Designing a minibinder against bacterial phosphopantetheine adenylyltransferase

A phenylalanine projecting from a helix marks this site on bacterial phosphopantetheine adenylyltransferase, an enzyme of coenzyme A biosynthesis. Beside it lie a second phenylalanine and an open strand edge. All structures and effects described here come from a prediction model, and real binding may differ.

Target sequence: MNAIYPGSFDPITNGHLDIARRALSLFDGLTVLIAKNPRKAGLFTIEERTALILGAFDHDPRVKVDSFEGLLVDYARSANANLVIRGLRAVADFEYEFQMANMNRHLYPSMETAFLMTGADFYVSSSLVREVSALGGNIDDLVPPGVAAALREKVAKRSG

Starting binder, 79 residues: MVIITVKNKNFNVTLIGAKKEDVPMILAMILKILSMQPEKIKKAGHPLVKKIKALSKKEPTEKELKELQQELKDLLEKQ

The binder's second strand pairs with the target's backbone at Thr113, Phe115 and Met117. Its first helix lies across the target's Phe94 and Phe98. Each mutant is built on the current lead and compared with it.

Mutant 1. D22K reverses the charge of a first-helix aspartate that forms a salt bridge with target Arg22 and touches Met117. The substitution is predicted to weaken binding. The lysine contacts target Met117 and Gly119 and hydrogen bonds to the Thr118 backbone, but this apparently does not repay the lost bridge. The starting design stays.

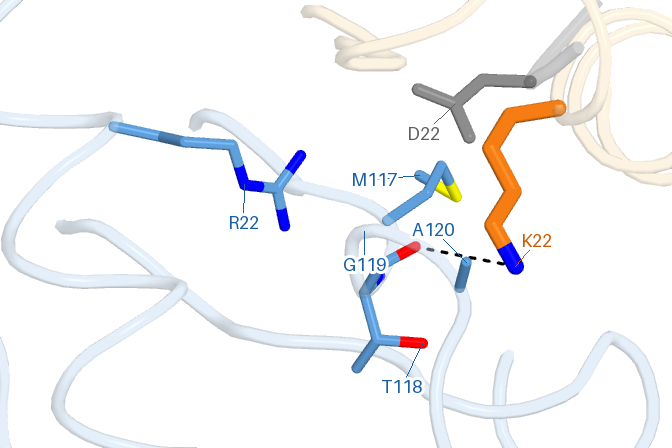
D22K near target Arg22, Met117 and Thr118, with the old side chain gray, the new one orange and target residues blue. These views use one predicted model apiece and draw its polar contacts as dashes; the text goes by what most predictions agree on, which may be fewer bonds.

Mutant 2. N8P alters a first-strand residue that grazes target Arg105. I16L alters one that rests against target Leu26 and Leu116 and pairs with the target's backbone. The predicted effect is strongly negative, with no reliable placement of the binder. Proline may disrupt its strand, or leucine may suit the pairing less than β-branched isoleucine. Neither is kept.

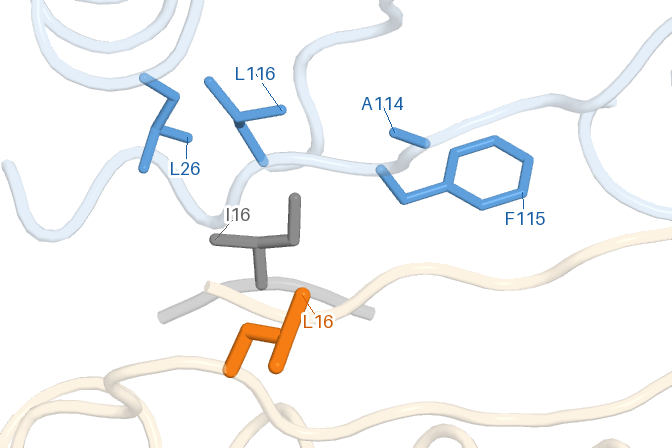
I16L laid onto the earlier design's pose, beside target Leu26, Phe115 and Leu116.

Mutant 3. F11T, L15Y and A18T come together. Phe11 touches target Phe98 and Asn102, Leu15 sits among target Phe94, Phe115 and Met117, and Ala18 only brushes target Arg22. The set is predicted to be severely damaging, and the binding mode becomes uncertain. A lost ring or a bulky tyrosine in a nonpolar groove could be responsible.

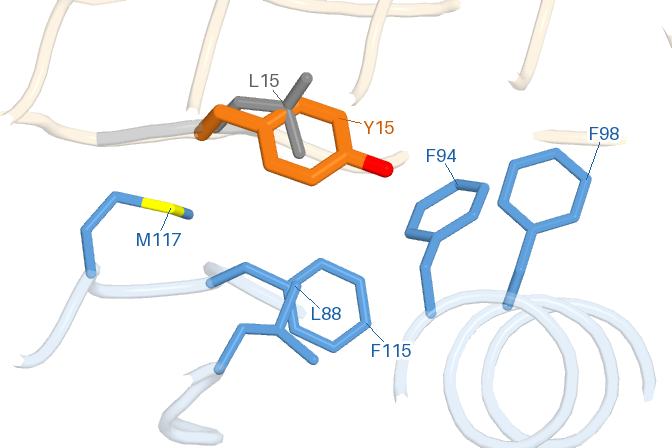
L15Y among target Phe94, Phe98, Phe115 and Met117.

Mutant 4. V13N changes a strand residue against target Phe98 and Phe115. In the helix, M29L changes a contact with target Leu88, Val91 and Phe94, and M36K one with Glu95, Phe98 and Gln99. Binding is predicted to weaken greatly, and no dependable complex emerges. Polar groups beside Phe98 are a plausible cause, though no substitution is isolated.

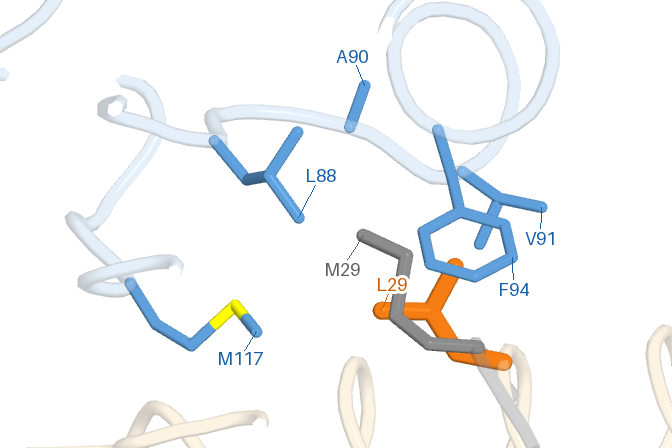
M29L near target Leu88, Val91 and Phe94.

Mutant 5. N8E, F11R and M29I replace residues lying by target Arg105, Phe98 and Phe94, respectively. They are predicted to impair binding badly, again leaving the binder's position unresolved. Exchanging an aromatic contact for a charge may be costly, but the three effects cannot be separated. The starting design remains the current lead.

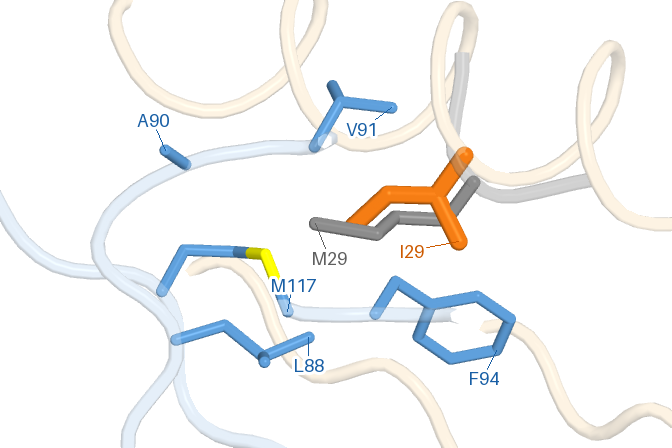
M29I near target Leu88, Val91 and Phe94.

Mutant 6. A18F enlarges the loop alanine at the fringe of target Arg22, while I33L reshapes a helix residue against target Phe94 and Phe98. The pair is predicted to be advantageous. Phe18 reaches target Arg22, Leu26 and Leu116, and Leu33 keeps both aromatic neighbors. The ring's new nonpolar coverage is the likelier explanation, even though binder Lys19 now approaches the like-charged Arg22. Both substitutions carry forward.

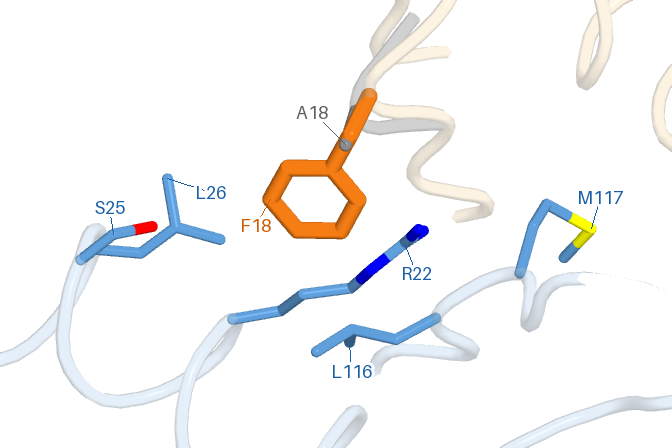
A18F beside target Arg22, Leu26 and Leu116.

Mutant 7. V13Y replaces the valine against target Phe98 and Phe115, and I26M replaces a helix contact with target Met117. The predicted effect is negative. Tyr13 adds target Phe94 and Thr113, Met26 keeps Met117, and binder Met36 leaves target Gln99. The tyrosine may crowd the interface despite touching more of it. The current lead stands.

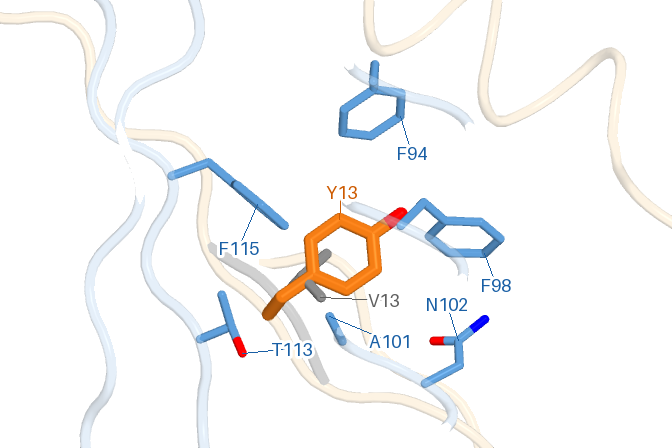
V13Y among target Phe94, Phe98, Thr113 and Phe115.

Mutant 8. I26V trims the residue against target Met117, L33I restores isoleucine against target Phe94 and Phe98, and L75F changes a third-helix position with no stable target contact. Together they are predicted to strengthen binding. Val26 and Ile33 retain their partners, and Phe75 makes no lasting contact. Binder Leu15 picks up target Phe94, while Phe11 loses target Asn102. These small shifts do not clearly explain the gain. This becomes the current lead.

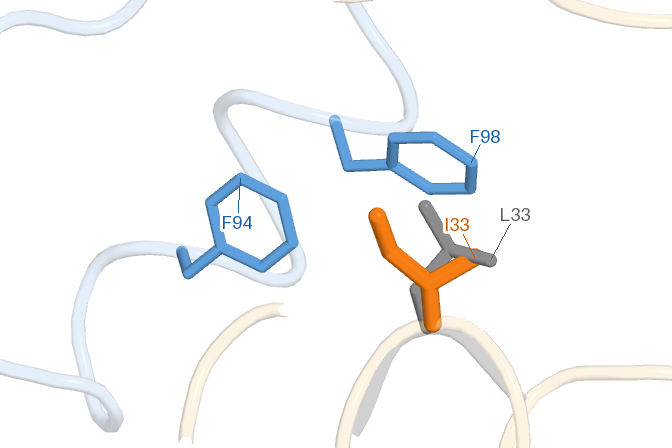
L33I against target Phe94 and Phe98.

Mutant 9. F18M removes the ring from target Arg22, Leu26 and Leu116, and D22K replaces the aspartate bridged to Arg22. The combination is predicted to impair binding. Met18 touches only Arg22, and Lys22 hydrogen bonds to the target's Thr118 backbone. Lost leucine contacts may contribute, but D22K is already unfavorable alone in mutant 1. Both are dropped.

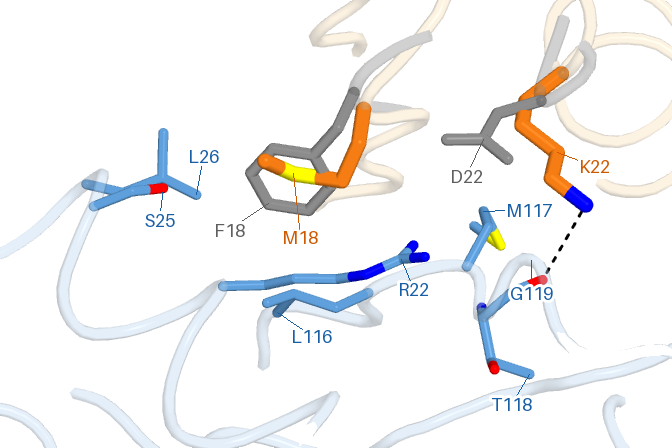
F18M and D22K near target Arg22, Leu26, Leu116 and Thr118.

Mutant 10. I33W puts tryptophan in place of the isoleucine against target Phe94 and Phe98. It is predicted to be highly damaging. Trp33 touches both rings, binder Asn12 gains a hydrogen bond to target Glu112, and binder Met36 loses target Gln99. The contacts do not account for so large a penalty, though the indole may be too bulky for the helix to seat well. Ile33 stays.

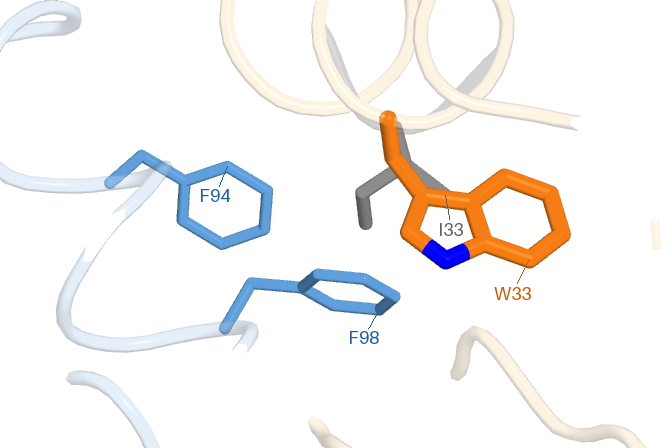
I33W against target Phe94 and Phe98.

Mutant 11. T14S changes a strand residue that touches target Ala114 and makes backbone hydrogen bonds with Thr113 and Phe115. A28L enlarges a helix residue just within reach of target Val91. The predicted effect is sharply negative, and the model cannot place the binder with confidence. Serine favors strands less than threonine does, and leucine could crowd Val91. Neither is retained.

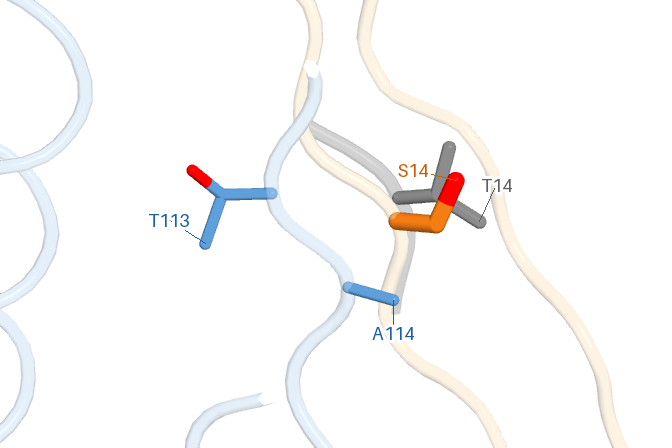
T14S beside target Thr113 and Ala114.

Mutant 12. F11L alone replaces the second-strand phenylalanine against target Phe98. It is predicted to weaken binding substantially. Leu11 still reaches Phe98, and the only contact lost is between binder Met36 and target Gln99. A flat aromatic face probably matters here, consistent with mutants 3 and 5. Phe11 stays.

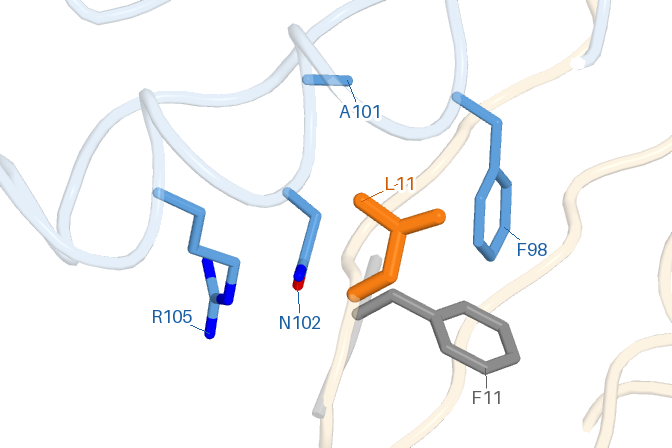
F11L near target Phe98, Asn102 and Arg105.

Mutant 13. M29V shortens the helix methionine spanning target Leu88, Val91 and Phe94. It is predicted to improve binding. Val29 touches only Phe94, and binder Met25 now reaches target Leu88. Binder Leu15 and Met36 lose target Phe94 and Gln99, respectively. A compact side chain may let the helix settle better. The leucine and isoleucine tried here came with other substitutions, so they say little about size. M29V joins the current lead.

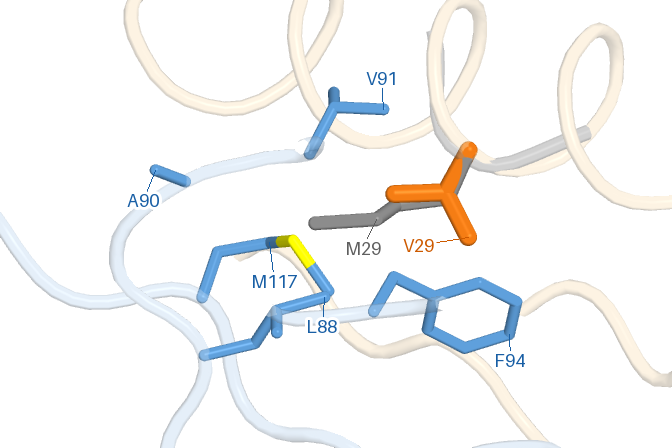
M29V near target Leu88, Val91 and Phe94.

Mutant 14. I33V takes one carbon from the residue against target Phe94 and Phe98. The substitution is predicted to be very damaging. Val33 keeps Phe94 but falls short of Phe98. Together with the tryptophan result, this suggests a narrow size range, and isoleucine is kept.

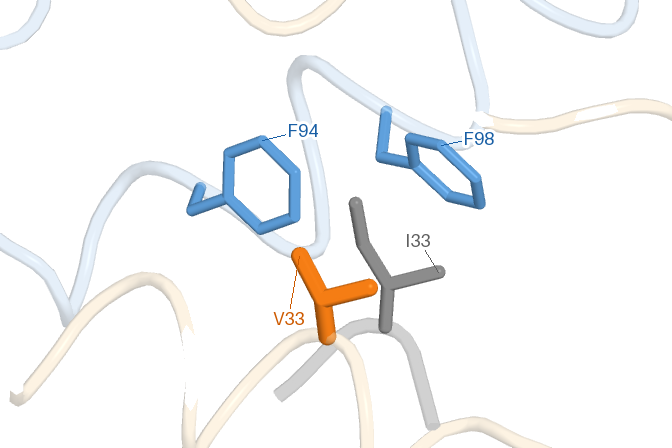
I33V beside target Phe94 and Phe98.

Mutant 15. M1L changes the terminal residue against target Leu26, and F18Y adds a hydroxyl to the ring against target Arg22, Leu26 and Leu116. Binding is predicted to weaken markedly. The binder shifts: Tyr18 moves to target Met117, Leu1 only skims Leu26, and binder Thr14 loses its backbone bond to target Thr113. The hydroxyl may fit poorly by the leucines, although M1L could share the blame. Both are discarded.

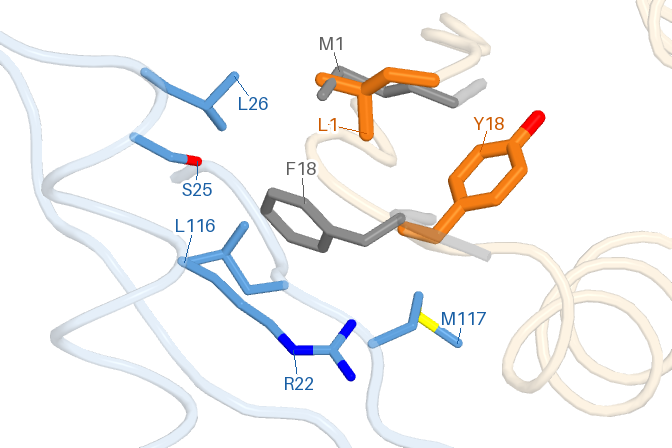
F18Y and M1L near target Arg22, Leu26, Leu116 and Met117.

Mutant 16. K9Y replaces a loop lysine whose backbone hydrogen bonds to target Arg105. F18Q makes the residue against target Leu26 and Leu116 polar, and I33V shortens the one against Phe94 and Phe98. The predicted effect is negative. Tyr9 has no persistent contact, Gln18 trades the leucines for hydrogen bonds to target Ser25 and the Arg22 backbone, and Val33 again misses Phe98. The penalty is milder than for I33V alone, so the other substitutions may partly compensate. None is kept.

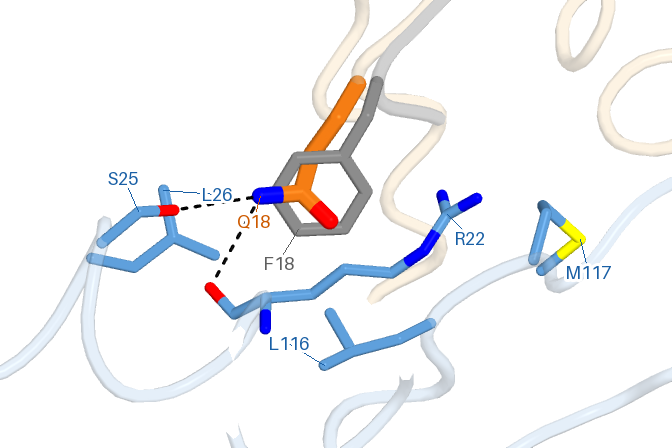
F18Q near target Arg22, Ser25, Leu26 and Leu116.

The best design is mutant 13, which carries A18F, I26V, M29V and L75F. It is predicted to bind far better than the start, with a confidently modelled interface.

Final binder: MVIITVKNKNFNVTLIGFKKEDVPMVLAVILKILSMQPEKIKKAGHPLVKKIKALSKKEPTEKELKELQQELKDFLEKQ

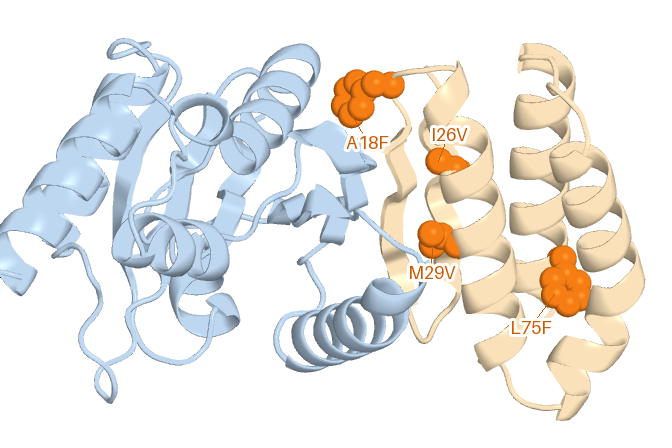
The final complex, with the target pale blue, the binder pale orange and side chains that differ from the start as orange spheres.

The predictions favor a binder that pairs Thr14 and Ile16 with the target's strand edge and covers the neighboring nonpolar surface with closely sized side chains. Target Phe98 is best met by an aromatic ring at binder position 11 and a medium aliphatic residue such as isoleucine at 33. Compact valine suits position 29 against target Phe94, and the best design also has valine at 13 and 26. Phenylalanine at 18 covers target Leu26 and Leu116, while aspartate at 22 complements target Arg22.

The predictions disfavor lysine at 22, leucine at 11, and either valine or tryptophan at 33. Polar replacements at 13, 15 and 18 also look unpromising, though they appear only in combined mutants. Throughout, additional contacts are a poor guide to predicted binding unless the side chain fits.